A glutamate on a strand of the target, a eukaryotic CENP-V/GFA domain-containing protein, lay at the heart of the site covered by the starting antibody Fv. Every statement about binding here was inferred from predicted structures, and nothing was measured.

Target sequence: MSASGTYVCLCNAVGFELTGEPALACYCHCNTCRVYGGAPARVGAYSPEQFKLTKGSANLISYESGPGKIRNSCKTCGSMIYHILPNGLAVPPLGGVKWASDGVPVVPTMHIWYGDKGLEEANDDFIKYDGFPAGFA

Starting Fv: VH: EVKLVESGGGLVKPGGSLKLSCTASGISVSNFGMSWVRQIPEKRLEWVASIYPRGEIYYPDSVKGRFTISRDNVRNILYLQMSSLRSEDTALYYCARGYRFDYWGQGTLVTVSS VL: DIVMTQAAFSNPVTLGTSASISCRSTKSLPEFFGLYPLYWYLQKPGQSPQLLIYQSRLRASGVPDRFSSSGSGTDFTLRISRVEAEDVGVYYCAQDNGESATFGGGTKLEIK

Predicted starting complex, target first:
């Protein structure tokens, strides 16, 4: 059974559902992720078929942080919901996702944009890329 | 409801200048990429300028050095300053949201003629 | 740079049947997990263009499911099943990477 998970923001106005394996599951250390969330982002990159807003699409405030990079937050409570990459993939933070009990949770396997990191040092054995993995974007 | 309304088009002689405006409502020009796209009558669409929230600006070679895109974030207005105009710049000029061009105005006509 | 090529006219179609509109790029467009930076727009008579398809296969909000797009690399096709009278207009493809965009010349859909 592939991963399945659900999420609602702090005020419950916005929610989403995830299905299947993401294209990438990582800690992203880029400056934008650290500014937006206050720490390296724990995220998965999903196709549009794998990421579905279940409610509250009208309750998002959006900001284009670079060409084709759209950051979406709940306009009521400020929760980070997801961002869009220029290639069309949806990238939600995974920390608050409730994974189905009969599936395998999505866990990070790498660090990306590690050359951009702040004060954090990773002590795991994961691969640490200075940018995106080769061939990803 | 997102609405984009262009203005400032008109008749101008070759070598002249003209400034177009696009008034936006329902979206903030400070939060999204914004673009100008032109349509030569009965011909193809041509992208001519984009500006993004963090200040990135792009032009095709056909207008680079002659056109300047800018915005007023307080008044929520996008501008296109055109100079050294040529007859081939004659077109209907649309304001559009730059990501996906998912919202378009109705256009303002620029005619460059002797 | 990338040139997008379309035929100026589609074959005329009978209402309720299917139409296909082709678009070709001079360079292979980059692919990420089945998504290409390829867009389709419809310009109905007397109107501004409207977005139909983004990222090569995703329908814009409000676009009926009888519109679909497929293709890869350099060759892309917009398919319209059950063509309706309101589908009359000019269809444009475009590639857009956020830093530049180029449009095809447009294909006029005609009803018999």
């Amino acid at each position: 059974m592939s991963a399945s998970g659900t999420y609602v923001c702090l005020c419950n106005a916005v929610g989403f559902e995830l299905t299947g394996e993401p294209a990438l599951a990582c800690y992203c250390h880029c400056n934008t992720c650290r500014v937006y969330g206050g720490a390296p982002a724990r995220v998965g990159a999903y196709s549009p078929e794998q990421f579905k807003l279940t409610k509250g699409s009208a309750n998002l405030i959006s900001y284009e942080s670079g060409p084709g990079k759209i950051r979406n937050s709940c306009k009521t409570c400020g929760s980070m919901i997801y961002h869009i990459l220029p290639n069309g993939l949806a990238v939600p933070p995974l920390g608050g996702v409730k994974w189905a009990s009969d599936g395998v949770p999505v866990v990070p396997t790498m660090h990306i944009w590690y050359g951009d990191k702040g004060l954090e040092e990773a002590n795991d054995d994961f691969i640490k890329y200075d940018g995106f993995p080769a061939g990803f974007a | 409801e997102v609405k984009l309304v262009e203005s400032g088009g008109g008749l101008v002689k070759p070598g002249g200048s003209l400034k177009l405006s696009c008034t936006a409502s329902g979206i903030s020009v400070s939060n999204f990429g914004m673009s100008w796209v032109r349509q030569i009558p009965e011909k193809r669409l041509e992208w001519v300028a984009s500006i993004y929230p963090r200040g990135e600006i792009y032009y095709p070679d056909s207008v680079k050095g002659r056109f300047t895109i800018s915005r007023d974030n307080v008044r929520n207005i996008l501008y296109l300053q055109m100079s050294s105009l040529r007859s081939e710049d004659t077109a209907l000029y649309y304001c559009a949201r730059g990501y996906r061009f998912d919202y378009w105005g109705q256009g303002t006509l620029v005619t460059v003629s002797s | 740079d990338i040139v997008m090529t379309q035929a100026a006219f589609s074959n005329p179609v009978t209402l309720g049947t299917s139409a296909s509109i082709s678009c070709r790029s001079t360079k292979s467009l980059p692919e990420f997990f089945g998504l290409y930076p390829l867009y389709w727009y419809l310009q109905k008579p007397g109107q501004s263009p409207q977005l139909l398809i983004y990222q090569s296969r995703l329908r814009a909000s409000g676009v009926p499911d009888r519109f679909s797009s497929s293709g890869s690399g350099t060759d892309f096709t917009l398919r319209i099943s059950r063509v309706e009278a309101e589908d009359v207009g000019v269809y444009y493809c475009a590639q857009d990477n956020g830093e530049s965009a180029t449009f095809g010349g447009g294909t006029k859909l005609e009803i018999k």

HC and LC mark residues of the binder's heavy and light chains, numbered sequentially along each chain rather than by an antibody scheme; residues with neither label belong to the target. That glutamate, Glu64, was hydrogen-bonded to the backbone of HC Asn31 and HC Gly33 and flanked by HC Tyr52 and HC Pro53. The light chain lay over an adjoining surface that included Pro48, Pro86 to Leu89, and Phe136. Each step was built on, and compared with, the best design so far, called the template.

The first step combined arginine in place of HC Tyr52 with leucine in place of LC Phe32, and it ranked far worse. HC Tyr52, in CDR-H2, had lain against Glu64 and Pro67, and LC Phe32, in CDR-L1, against Asn87 and Phe136. The variant could not be docked with confidence, so its contacts were unknown. Losing either flat aromatic surface could have been responsible.

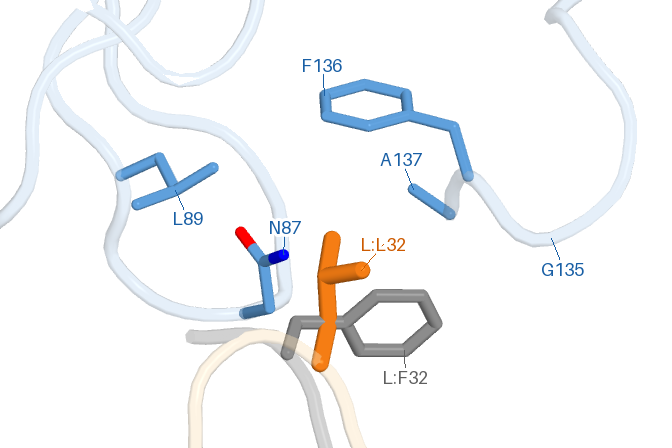
Leucine (orange) in place of LC Phe32 (gray), with target residues including Asn87, Leu89 and Phe136 in blue. Here and below, any dashes link polar atoms that lie close in one sampled model; the text counts only contacts that most of the models share.

With leucine in place of HC Arg54, the modelled interaction became much weaker. This CDR-H2 arginine had rested on Tyr63 and Ser65 while hydrogen-bonding to Thr32 in a target helix. Leucine kept both packing contacts but had no polar group to offer Thr32. The long reach and hydrogen-bonding tip of arginine therefore seemed to matter more than bulk alone.

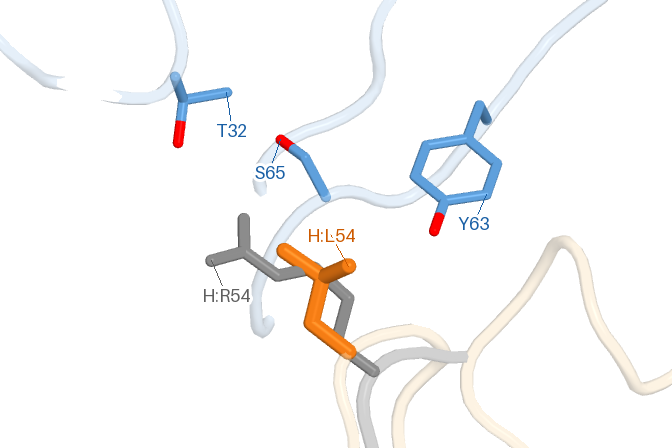
Leucine in place of HC Arg54, with Thr32, Tyr63 and Ser65.

Methionine in place of HC Tyr99, together with lysine in place of LC Arg57, left the ranking about level. The CDR-H3 tyrosine had packed against Gly68 and Ile70, and the CDR-L2 arginine had formed a salt bridge with Glu49. Neither new residue held a lasting contact, although LC Phe32 gained one with Gly135. The lost interactions were apparently dispensable in this template, or were offset, and the starting design was retained.

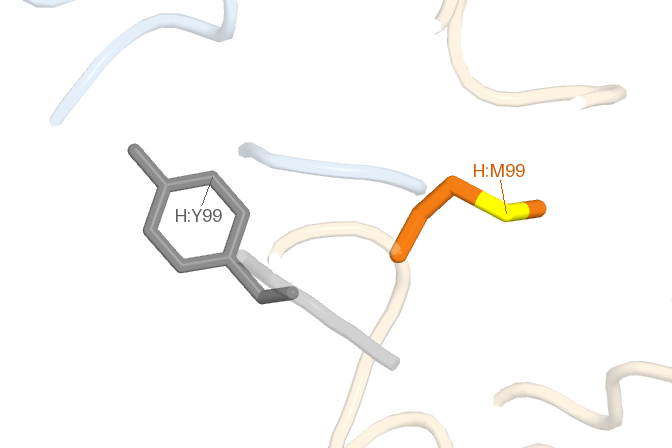
Methionine in place of HC Tyr99, with the old binder laid onto the new pose and no target residue near enough to draw.

The next step introduced alanine in place of HC Gly98 and asparagine in place of LC Asp96, giving a design expected to be a stronger binder. Neither position, in CDR-H3 and CDR-L3 respectively, touched the target steadily before or after. Elsewhere, HC Asn31 gained a hydrogen bond to the backbone of Ser62 and HC Tyr99 reached Pro67, while LC Leu35 left Gly88. Restricting a flexible glycine or removing a negative charge may have settled the loops, but the two effects could not be separated. Both replacements entered the template.

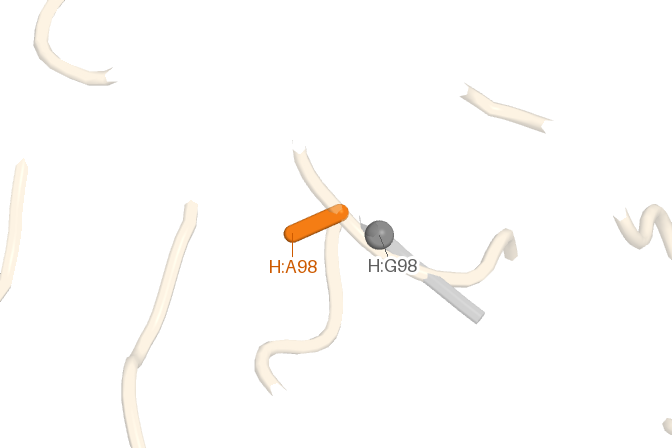
Alanine in place of HC Gly98, with no target residue near enough to draw.

Serine in place of HC Tyr52 and aspartate in place of LC Gly98 together ranked far worse. The tyrosine had covered Glu64 and Pro67, whereas the CDR-L3 glycine had only grazed Pro67, and no reliable pose emerged for the variant. Serine would be too small to cover the same surface, though a new charge near Pro67 could also have interfered.

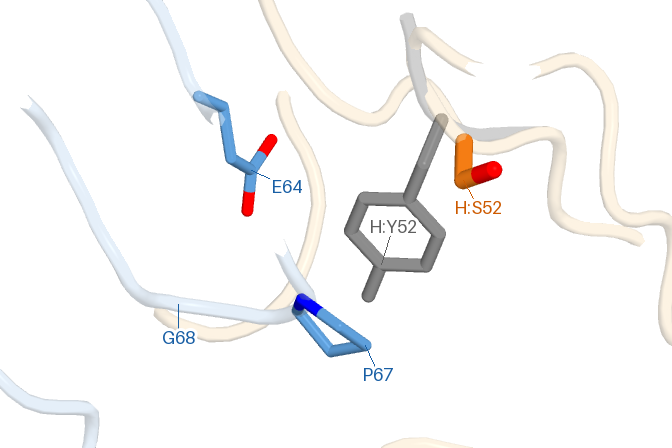
Serine in place of HC Tyr52, with Glu64, Pro67 and Gly68.

When leucine in place of HC Asn31 was paired with serine in place of HC Tyr99, the modelled interaction weakened. In CDR-H1, leucine preserved the packing on Tyr63 and the main-chain bond to Glu64 but lost the hydrogen bond to Ser62. HC Tyr99 had by now been lying against Pro67, Gly68 and Pro86 and bonding to the Pro86 backbone; serine merely brushed Glu64 and Gly68. LC Phe32 also moved off Leu89. New contacts from HC Tyr58 to Pro67, LC Phe32 to Ala137 and LC Leu35 to Gly88 evidently did not compensate.

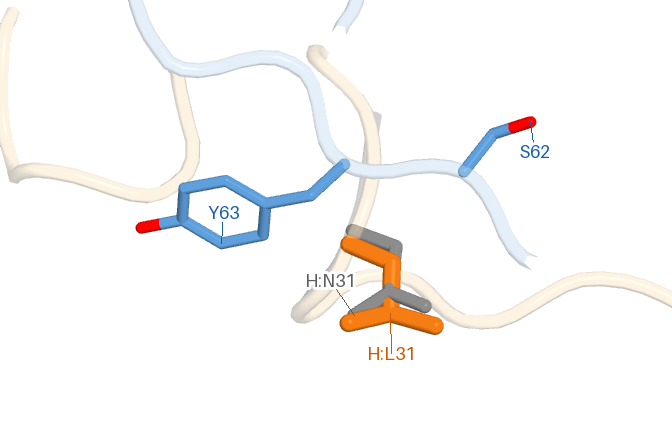
Leucine in place of HC Asn31, with Ser62 and Tyr63.

Arginine in place of HC Asn31, made alone, ranked about the same as the template and was not carried forward. It too gave up the Ser62 hydrogen bond, but it kept the Tyr63 contact and the main-chain bond to Glu64, and extended to Ile61. The Ser62 bond thus appeared replaceable, which tentatively pointed to HC Tyr99 as the larger loss in the preceding step.

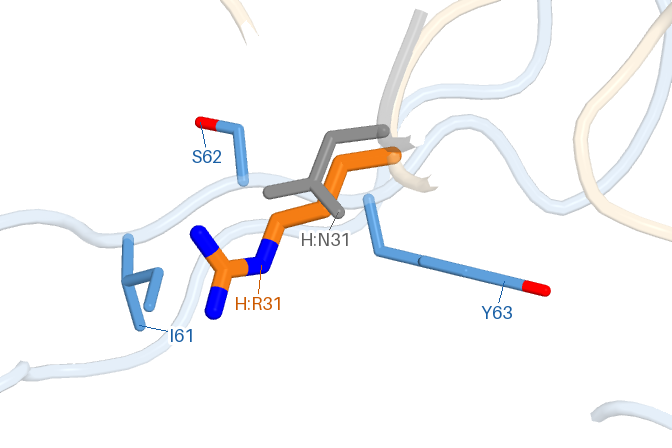
Arginine in place of HC Asn31, with Ile61, Ser62 and Tyr63.

A design carrying tyrosine in place of HC Phe32 and isoleucine in place of HC Tyr52 was expected to be a much weaker binder. The CDR-H1 phenylalanine had sat on Ser62 and Ile70, and HC Tyr52 on Glu64 and Pro67; the variant's placement was too uncertain to assign contacts. An added hydroxyl might have crowded the first position, and a branched side chain might have imitated a ring poorly at the second. Charged, small and hydrophobic replacements of HC Tyr52 had now all accompanied large drops, though always alongside another change.

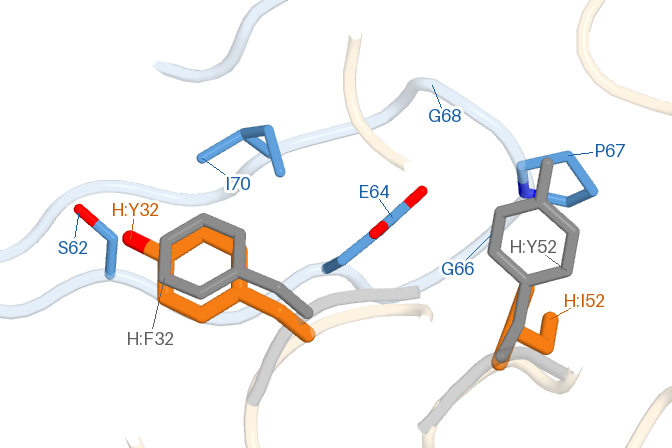
Tyrosine in place of HC Phe32 and isoleucine in place of HC Tyr52, with target residues including Ser62, Glu64, Pro67 and Ile70.

Serine in place of HC Phe32, with isoleucine in place of LC Phe33, ranked worse. The serine lost the packing on Ser62 and Ile70 and only skimmed Glu64, and neighbouring HC Asn31 lost its bond to Ser62. In CDR-L1, firm contact with Ala23 gave way to marginal contacts with Ala23 and Leu89. Both replacements reduced nonpolar coverage, and either could have contributed.

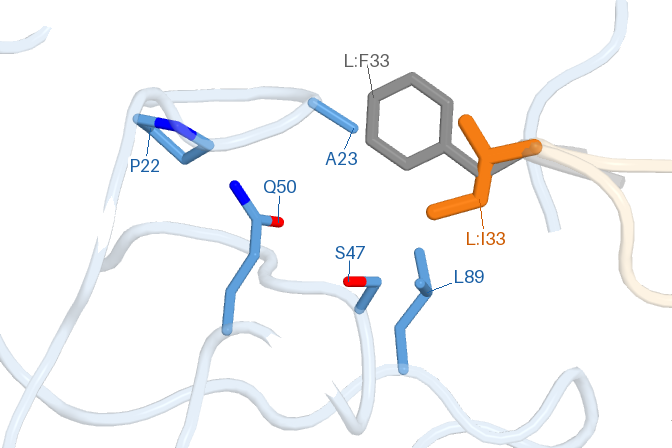
Isoleucine in place of LC Phe33, with target residues including Ala23, Ser47 and Leu89.

The modelled interaction weakened sharply with glutamate in place of HC Phe32 and arginine in place of HC Pro53. The original residues had packed on Ser62 and Ile70, and on Tyr63 and Glu64, respectively, and no trustworthy complex was obtained without them. Glutamate would bring a negative charge next to nonpolar Ile70, while arginine would add bulk and remove proline's constraint on CDR-H2. Either was a plausible cause.

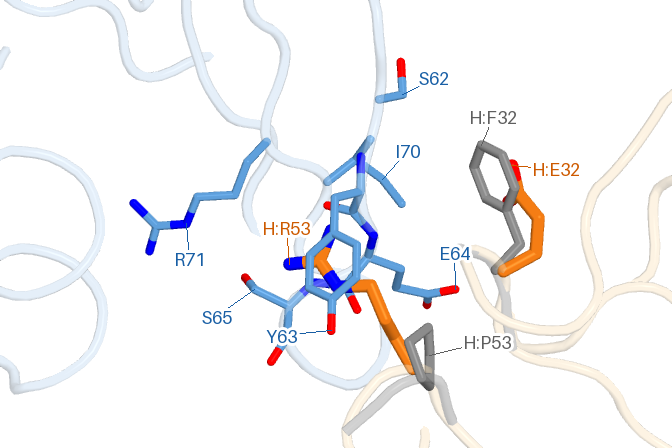
Arginine in place of HC Pro53 and glutamate in place of HC Phe32, laid onto the earlier design's pose, with target residues including Ser62, Tyr63, Glu64 and Ile70.

Leucine in place of LC Phe33 and glycine in place of LC Tyr54 ranked better. The leucine packed against Leu89 rather than Ala23, a reasonable pairing of aliphatic side chains, and more firmly than isoleucine had. LC position 54, in the framework, had no consistent target contact in either form, so any effect there was presumably indirect. Neither replacement could be credited alone, and both joined the template.

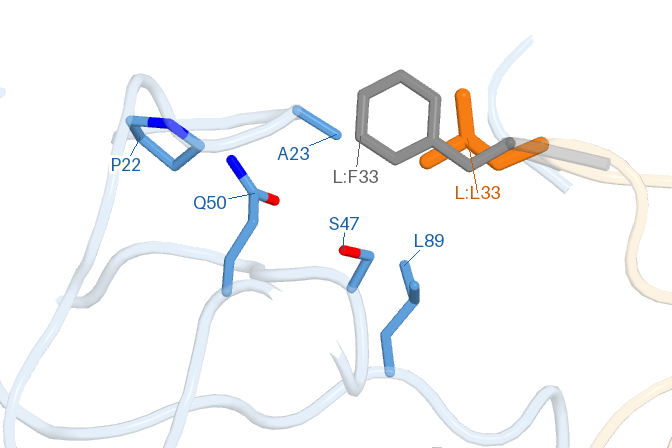
Leucine in place of LC Phe33, with target residues including Ala23, Ser47 and Leu89.

With serine in place of LC Tyr36, the modelled interaction grew stronger. Neither residue at this CDR-L1 position stayed in contact with the target, but adjacent LC Leu35 gained packing on Asn87. Removing the ring may have let the loop sit closer, although the contacts did not establish this. The serine was kept in the template.

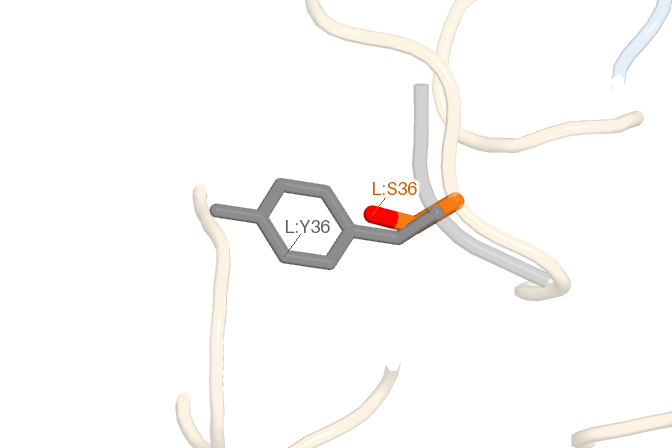
Serine in place of LC Tyr36, with no target residue near enough to draw.

Arginine in place of HC Tyr99 was expected to make a weaker binder. It still reached Gly68 and Pro86, but lost the packing on Pro67 and the hydrogen bond to the Pro86 backbone. Tyrosine's ring and hydroxyl seemed well matched to these proline-containing loops. The earlier tolerance of methionine had come in a paired change, on a template where the tyrosine had not yet made those two interactions.

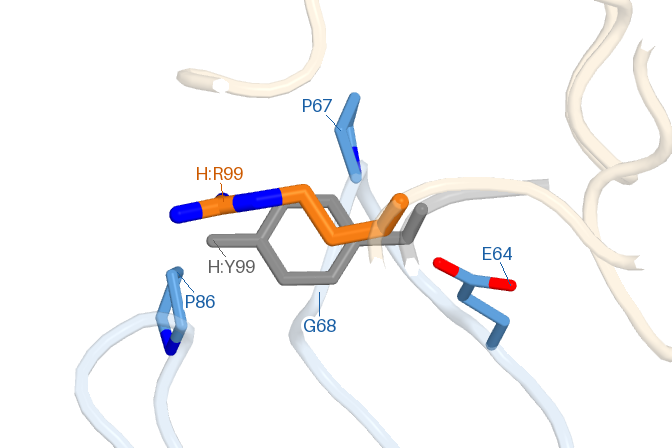
Arginine in place of HC Tyr99, with Glu64, Pro67, Gly68 and Pro86.

Tyrosine in place of LC Phe32 made no appreciable difference to the ranking. It retained the contacts with Ala23, Leu89 and Phe136 and added Ala137. The shared ring appeared to supply what this nonpolar patch needed, and phenylalanine stayed in the template.

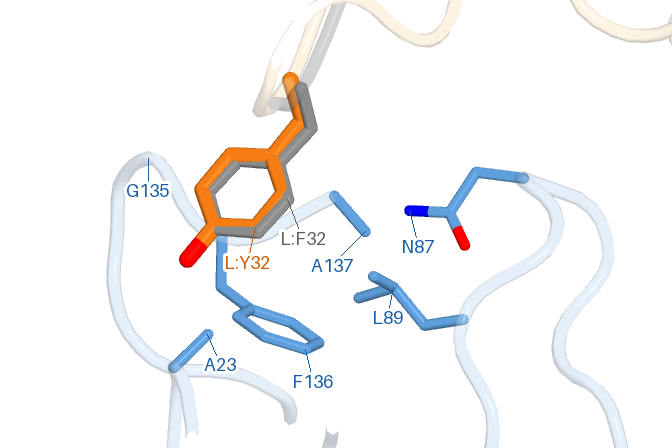
Tyrosine in place of LC Phe32, with target residues including Ala23, Leu89, Phe136 and Ala137.

Methionine in place of HC Ser30, combined with tyrosine in place of LC Leu35, ranked worse. HC position 30 only grazed Tyr63 with either side chain. LC Leu35 had rested on Asn87 and Leu89, whereas the tyrosine lay on Pro48, which LC Leu58 no longer touched. The larger ring may have displaced a useful neighbour while abandoning its own partners, though a cost from the methionine was not excluded.

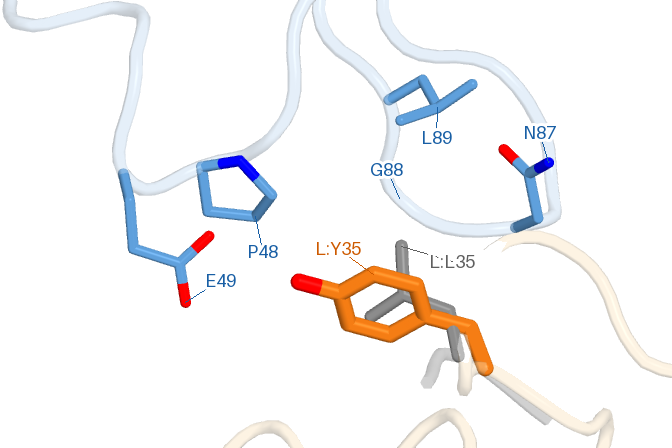
Tyrosine in place of LC Leu35, with target residues including Pro48, Asn87 and Leu89.

The best design overall was the template obtained with serine in place of LC Tyr36, which also carried HC Ala98, LC Leu33, LC Gly54 and LC Asn96. It ranked far better than the start, and its interface was predicted with confidence.

Final Fv: VH: EVKLVESGGGLVKPGGSLKLSCTASGISVSNFGMSWVRQIPEKRLEWVASIYPRGEIYYPDSVKGRFTISRDNVRNILYLQMSSLRSEDTALYYCARAYRFDYWGQGTLVTVSS VL: DIVMTQAAFSNPVTLGTSASISCRSTKSLPEFLGLSPLYWYLQKPGQSPQLLIGQSRLRASGVPDRFSSSGSGTDFTLRISRVEAEDVGVYYCAQNNGESATFGGGTKLEIK

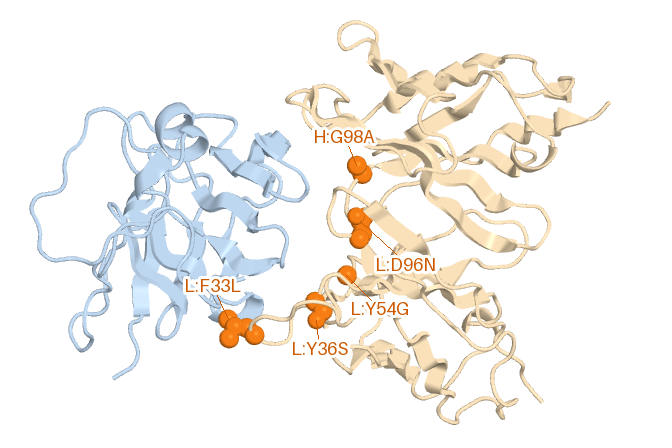
The final complex, with the target in pale blue, the binder in pale orange and the side chains that differ from the start as orange spheres.

Taken together, the predictions favored a heavy chain that held Glu64 through the backbone of HC Asn31 and HC Gly33, with HC Arg54 reaching Thr32 and HC Tyr99 bridging Pro67 and Pro86. They also favored keeping HC Phe32 on Ser62 and Ile70, HC Tyr52 on Glu64 and Pro67, and HC Pro53 on Tyr63, although that evidence came only from paired replacements. In the light chain, the preferred arrangement placed an aromatic ring at position 32 against Ala23, Leu89 and Phe136, and leucines at positions 35 and 58 against Leu89 and Pro48, with the untested LC Gln55 bonded to the Pro86 backbone.

The predicted gains came mostly from positions without steady target contact, including a smaller side chain at LC position 36, while arginine at HC position 31 and tyrosine at LC position 32 were simply tolerated. The predictions argued against a purely hydrophobic residue at HC position 54, against exchanging the heavy chain's contacting aromatic rings for small or charged side chains and, less certainly, against extra bulk at LC position 35.